The target was a thiol reductase thioredoxin from Gracilibacillus, a member of a family known for thiol-disulfide exchange. The site was a largely nonpolar patch formed by helices and an adjoining loop, with polar side chains around its rim.

Target sequence: MNEFGSIYYQEDLDHLIQNHTLSLLFVSQKNCSVCQSLLPLIKQVMQKYPMVKLGYIRADQFPSIAGIYSIFTAPAVLFFVEGKEYFRDVRFVPIQAFSEKVNKIYSHFY

Starting minibinder, 82 residues: SDAPVEAGRKFLSNPANKLAFKFMLKAALKSKDGKKKKQAKKFIKLFGLEDLDDVDEDSEDYEELLLIGQNLFGFFVFMFNQ

Folding the sequences together gives this model.
Amino acid sequence: MNEFGSIYYQEDLDHLIQNHTLSLLFVSQKNCSVCQSLLPLIKQVMQKYPMVKLGYIRADQFPSIAGIYSIFTAPAVLFFVEGKEYFRDVRFVPIQAFSEKVNKIYSHFY
Amino acid sequence: SDAPVEAGRKFLSNPANKLAFKFMLKAALKSKDGKKKKQAKKFIKLFGLEDLDDVDEDSEDYEELLLIGQNLFGFFVFMFNQ
Repeated sequence: MNEFGSIYYQEDLDHLIQNHTLSLLFVSQKNCSVCQSLLPLIKQVMQKYPMVKLGYIRADQFPSIAGIYSIFTAPAVLFFVEGKEYFRDVRFVPIQAFSEKVNKIYSHFY
Repeated sequence: SDAPVEAGRKFLSNPANKLAFKFMLKAALKSKDGKKKKQAKKFIKLFGLEDLDDVDEDSEDYEELLLIGQNLFGFFVFMFNQ
């Protein structure tokens, strides 16, 4: 089962991004109904892509994340390829387009 | 296979998801985008959601519910295209 790991500290975030070929970061917020609804949908999509490492951040529990990655609204889904941000979807995640982007990248590496 | 239908029913067994999805379906039926309207009619029939009377388009929560519903709509398209 491909699961999100909770991240509270910069070093763990850096490890997720720099030490994995593909990683995805889900950024949530306290009292975010859209986040709560979206997370299980993204989790289901990502079961198709087990080599993508999954990280989860509550921005209220990791406040510096907003400044570091220019994340000003939740939810935010950020996708990294070989240590560099490749795309992000913020607030509205068009699941079909999101899954097509992930699939194209994933097929290049696996 | 019935797996996408069963998965969809599981997500819609949550009343908040079901209500949000109904908000999106009602909006999609009014859309000038024929593909979106056609897809909405398919989901309505598939999940038995013909009664959209509980959608209050003047709700303070309209934008949030519509956004949640849009995410579910896109997710179901993803599920049925697998």

All the structures and outcomes described here were computed from models of the interface, and none was measured.

The starting binder made most of its contacts through its fourth helix. Near one end, its Glu64, Leu67 and Ile68 met the target around Ser33 and Val34. Further along, its Gln70 lay against the target's Phe92, Asn71 against Leu38, Leu72 and Phe75 against Leu41, and Phe78 against Val45 and Lys48. Phe11 reached the target's Leu41 from the binder's first helix. All substitutions below are in the binder.

The first variant, A7L with L67I, ranked better than the start and became the current lead. In the first helix, Leu7 reached the target's Gln44, where alanine had made no steady contact. Ile67 kept the old leucine's contacts with the target's Val34 and Arg91 but let go of Phe92. Nearby, the binder's Asn17 gained a hydrogen bond to Ser33's neighbour on the helix face, Ser37, and its Asn71 gained one to the backbone of Val93. Glu64 traded its bond to the target's Ser33 for contact with Val34. This comparison alone could not separate the two substitutions.

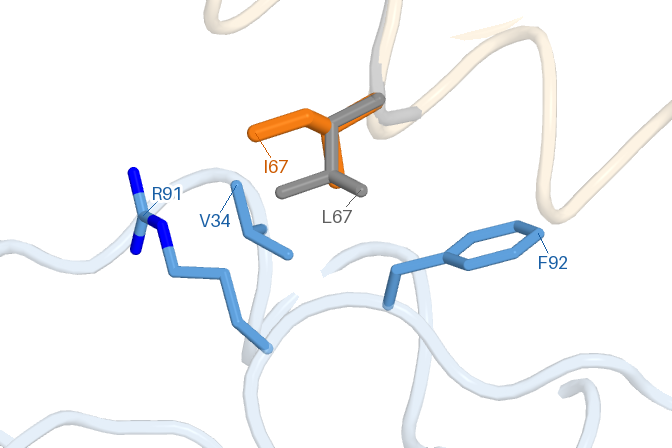
L67I beside the target's Val34, Arg91 and Phe92, with the old side chain in gray, the new one in orange and target residues in blue. Only one of the repeated predictions is pictured each time, with dashes for its possible hydrogen bonds; the discussion ignores those that don't recur across predictions.

Reverting with L7A left the ranking about the same. The contact with the target's Gln44 disappeared at little apparent cost, which suggested that L67I accounted for most of the earlier gain, perhaps because its branched side chain let the helix settle differently. The current lead kept Leu7.

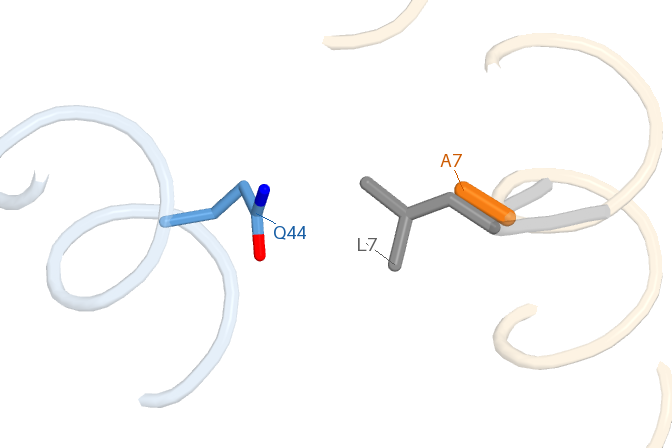
L7A next to the target's Gln44.

E64F with F75H ranked far worse, and the binder could no longer be placed on the target with confidence. In the current lead, Glu64 touched the target's Val34, while Phe75 sat among Leu41, Gln44, Val45 and Ile95. Histidine is smaller and more polar than phenylalanine and may have suited that greasy surface poorly, but the new ring at position 64 could also have contributed.

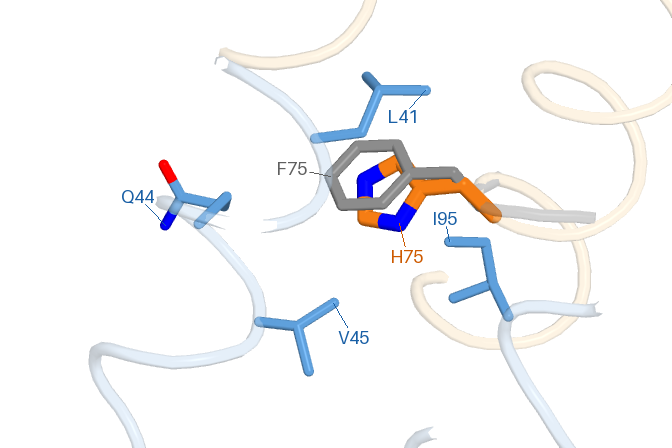
F75H, with the variant laid onto the earlier design's pose, among the target's Leu41, Gln44, Val45 and Ile95.

The pair E64R and Q70L was expected to hurt. Arg64 only grazed the target's Ser33 and Val34, and the binder's Ile68 lost contact with Ser33. Leu70 lay against the target's Phe92 much as glutamine had. Looser packing around the serine was a plausible cause, though neither substitution was tested alone.

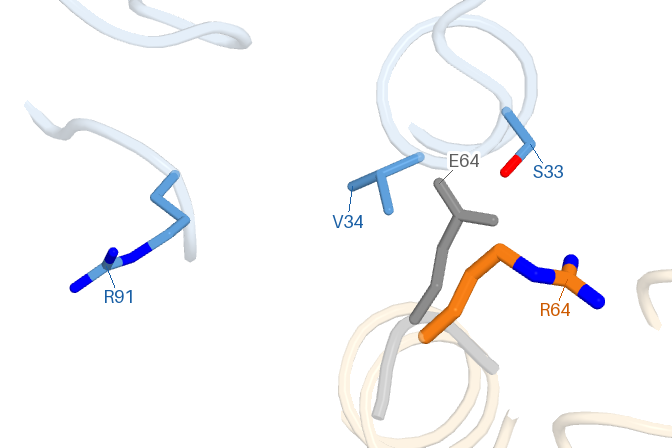
E64R near the target's Ser33, Val34 and Arg91.

L7F together with V77D also ranked worse. Phe7 added the target's Leu41 to the existing Gln44 contact, and the binder's Phe11 now touched Ser37, but Asn17 lost its hydrogen bond to that serine. On the fourth helix, Asp77 made no steady contact, whereas valine had touched the target's Gln96 in the starting design. The larger ring may have shifted its neighbours, or the new charge may have been unfavorable.

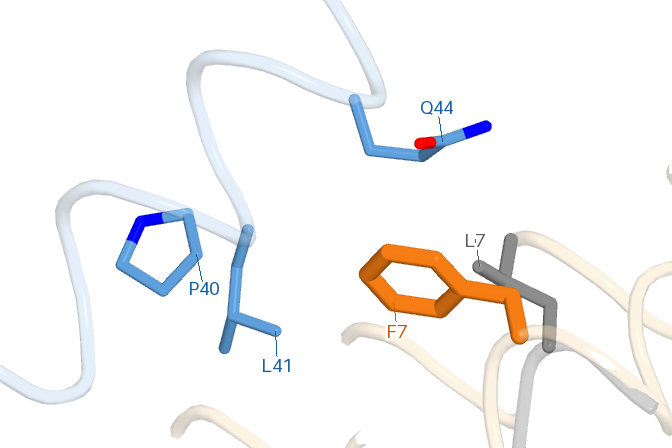
L7F beside the target's Pro40, Leu41 and Gln44.

On its own, F11W ranked worse than the current lead. Tryptophan covered the target's Pro40 and Leu41 just as phenylalanine had, so the larger ring found no new partner, and the bond from the binder's Asn17 to Ser37 was lost. The extra bulk probably disturbed the fit of the adjoining helix.

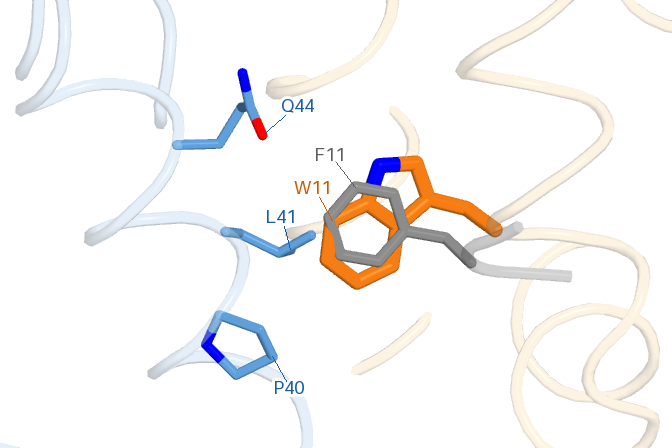
F11W against the target's Pro40, Leu41 and Gln44.

With F75R, the ranking was far worse and the model gave no reliable binding arrangement. This single substitution removed the ring that had lain on the target's Leu41, Gln44, Val45 and Ile95. Burying a charge without an acidic partner is costly, so the likely lesson was that this spot needed a nonpolar side chain. That reading also fitted the histidine variant.

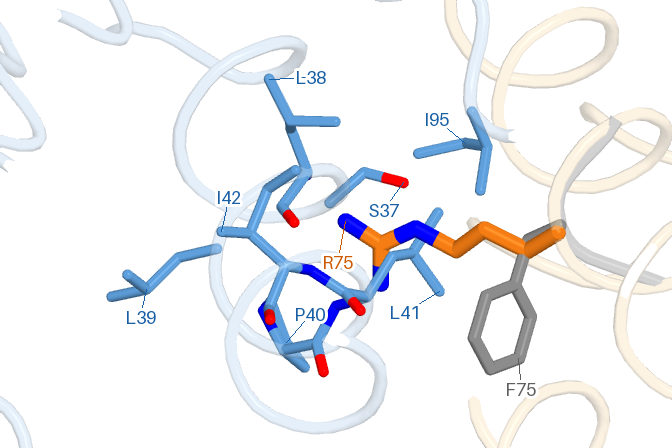
F75R, laid onto the earlier design's pose, near target residues including Leu38, Leu41 and Ile95.

F11N combined with N81Q was expected to hurt. Asn11 hardly reached the target's Leu41 and no longer covered Pro40. Near the end of the fourth helix, Gln81 formed a hydrogen bond to the target's Gln96, which asparagine had only brushed. An exposed hydrogen bond competes with water, and this one may have been too little to repay the lost nonpolar packing.

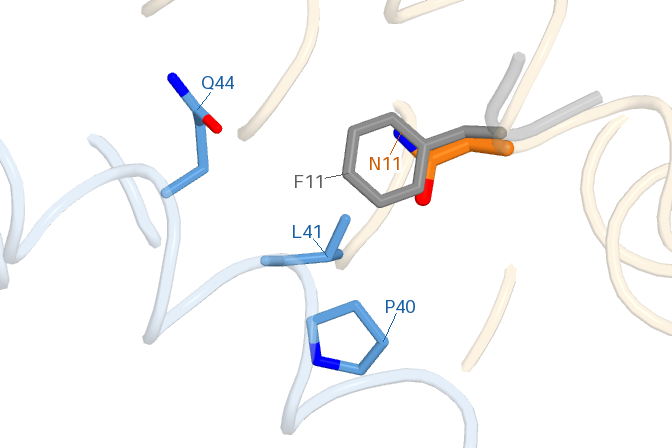
F11N near the target's Pro40, Leu41 and Gln44.

A16K with K38E ranked better, and both were carried into the current lead. Lys16, on the second helix, formed a hydrogen bond to the target's Ser33, where alanine had offered no steady contact. The binder's Glu64 also moved from Val34 back to Ser33 and bonded to it. Position 38, on the binder's third helix, had no steady target contact before or after. Polar partners for the serine seemed the more direct explanation, although an indirect effect of the charge reversal could not be excluded.

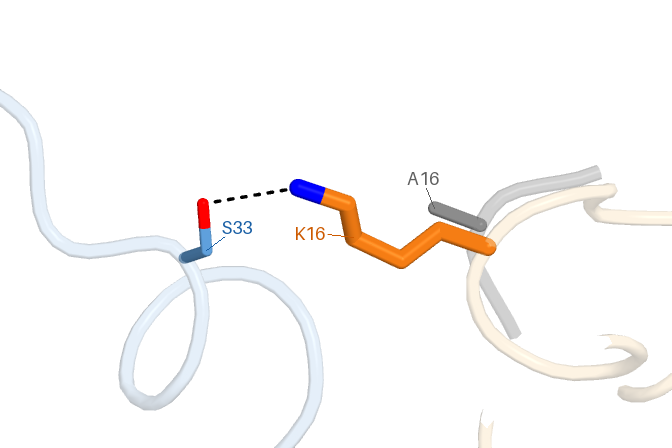
A16K beside the target's Ser33.

The variant carrying F11I and I68L ranked far worse, with no dependable placement on the target. Phe11 had covered the target's Pro40 and Leu41, and Ile68 had fitted against Ser33, Val34 and Ser37. Both replacements were still hydrophobic, so shape probably mattered, but there were no trustworthy new contacts to show which was responsible.

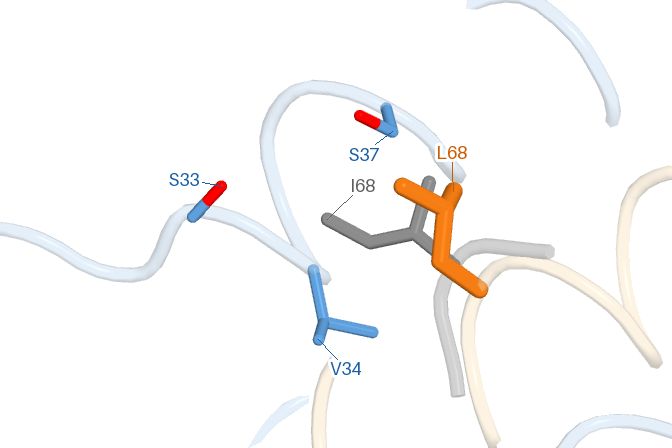
I68L near the target's Ser33, Val34 and Ser37.

Q70E made no real difference to the ranking and was not kept. Glutamate rested on the target's Phe92 as glutamine had. The two are nearly the same shape, and this position was probably exposed enough to leave the charge in water.

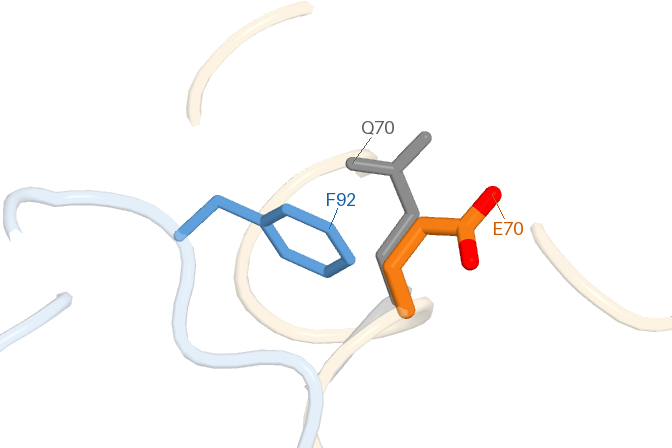
Q70E against the target's Phe92.

G74L with F78T came out far worse. Gly74 had only skimmed the target's Ile95 and Gln96, and leucine there reached Phe92 and Pro94. Thr78, however, made only glancing contact with Ile95 and Gln96, where phenylalanine had covered Val45, Lys48, Ile95 and Ser99. The binder's Asn71 shifted from the target's Leu38 to Phe92, and Gln82 lost its bond to Lys48. Threonine was probably too short to fill the space, though Leu74 may also have displaced the helix.

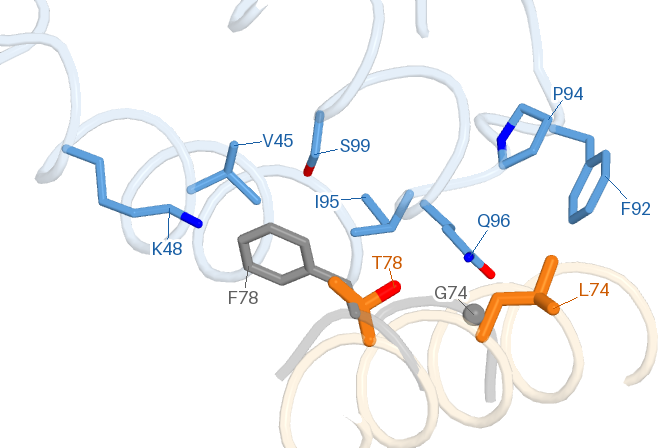
F78T and G74L among target residues including Val45, Lys48, Phe92, Pro94 and Ile95.

At the same positions, G74E with F78R ranked about level with the current lead, which stayed unchanged. Glu74 lay against the target's Phe92 and Ile95, and the binder's Ile67 and Asn71 also picked up Phe92. Arg78 was long enough to keep contact with Val45 and Ser99, and it formed a hydrogen bond to the serine. It also brought positive charge close to the target's Lys48, and Gln82 again lost its bond to that lysine. The gains and costs may have roughly cancelled.

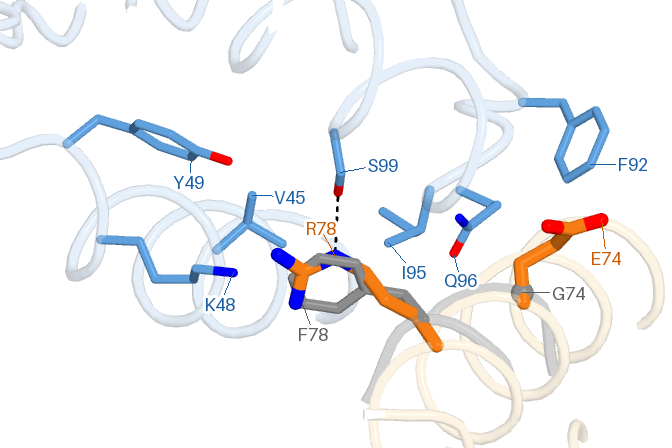
F78R and G74E among target residues including Val45, Lys48, Phe92, Ile95 and Ser99.

F78W alone ranked far better and became the current lead. Tryptophan kept phenylalanine's contacts with the target's Val45, Lys48, Ile95 and Ser99 and added a hydrogen bond to Ser99. The binder's Asn71 also gained contact with Phe92 and a bond to the backbone of Arg91. The indole seemed to combine a broad nonpolar face with the donor that arginine had offered, without placing a charge beside the lysine.

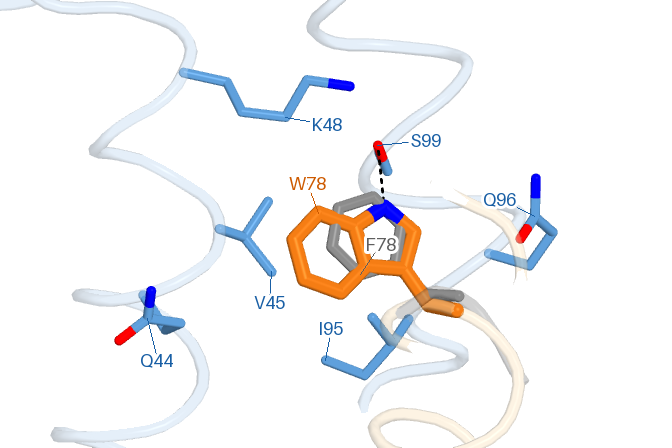
F78W among target residues including Val45, Lys48, Ile95 and Ser99.

I68T with L72Y ranked worse. Thr68 formed a hydrogen bond to the target's Ser37 but gave up isoleucine's packing across Ser33, Val34 and Ser37, while Tyr72 touched Leu41 as leucine had. The binder's Lys16 and Asn17 lost their bonds to the serines, and Glu64 no longer packed against Ser33. The new bond apparently came at the expense of an established network, which either substitution could have upset.

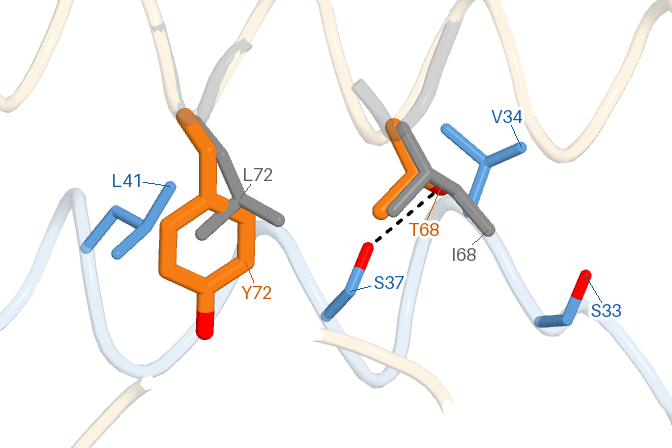
I68T and L72Y beside the target's Ser33, Val34, Ser37 and Leu41.

E64Q paired with F75L was expected to hurt badly. Gln64 still touched the target's Ser33 but no longer bonded to it. Leu75 held on to Leu41, Gln44 and Ile95 but fell short of Val45. The binder's Ile68 also left Ser33, and Asn71 lost its bond to the Arg91 backbone. Position 75 may have needed the full reach of the ring as well as its hydrophobicity, though the change at 64 could have shared the blame.

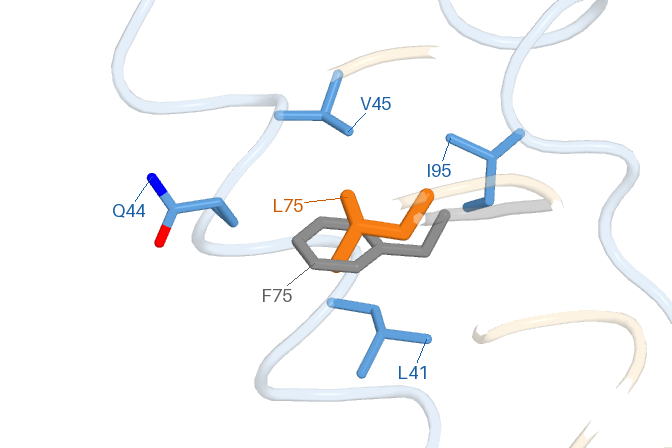
F75L among the target's Leu41, Gln44, Val45 and Ile95.

I68V with Q70M left the ranking essentially unchanged and was not adopted. Val68 kept the target's Val34 and Ser37 but lost Ser33, and Met70 took over glutamine's contact with Phe92. The binder's Glu64 shifted its packing from Ser33 to Val34, and Ile67 picked up Phe92. Valine shares isoleucine's branching and nonpolar character, which may explain why it was tolerated.

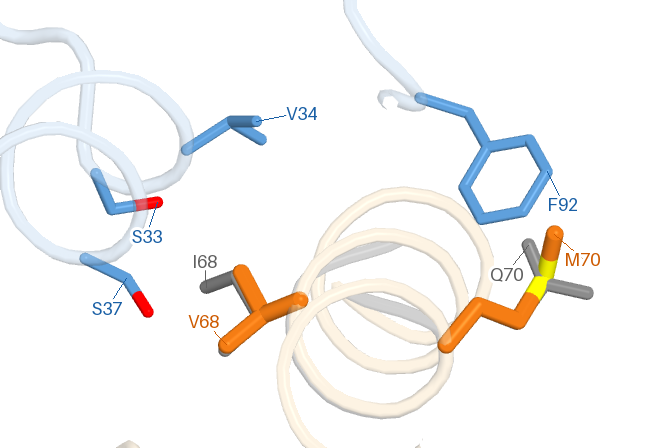
I68V and Q70M beside the target's Ser33, Val34, Ser37 and Phe92.

The best design overall was the F78W variant, which also carried A7L, A16K, K38E and L67I. It ranked far better than the start, and its interface was predicted with confidence.

Final sequence: SDAPVELGRKFLSNPKNKLAFKFMLKAALKSKDGKKKEQAKKFIKLFGLEDLDDVDEDSEDYEELLIIGQNLFGFFVWMFNQ

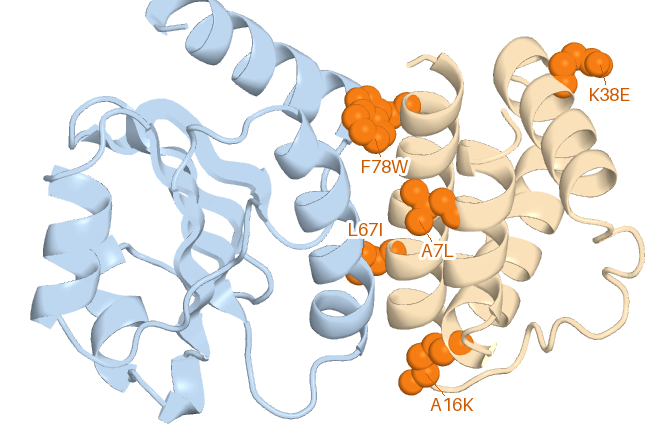
The whole final complex, with the target in pale blue, the binder in pale orange and the side chains that differ from the start as orange spheres.

For this target, the predictions favored an aromatic core on the binder: Phe75 over the target's Leu41, Val45 and Ile95, Phe11 over Pro40 and Leu41, and Trp78 packing beside Lys48 while bonding to Ser99. Around the target's Val34 they favored branched nonpolar side chains, with isoleucine at binder position 67 and isoleucine or valine at 68. The best-ranked design supplied polar partners at the rim, with its Lys16 and Glu64 at the target's Ser33, Asn17 at Ser37, Asn71 at the loop backbone and Gln82 at Lys48. Binder position 70 tolerated glutamate or methionine, and position 7 could be alanine or leucine.

The predictions argued most clearly against arginine at binder position 75 and extra bulk at 11. Less certainly, since these came in paired substitutions, they disfavored smaller side chains at 11, 75 or 78, replacing Glu64, and leucine or threonine at 68. They favored a new hydrogen bond when the nonpolar packing around it stayed intact.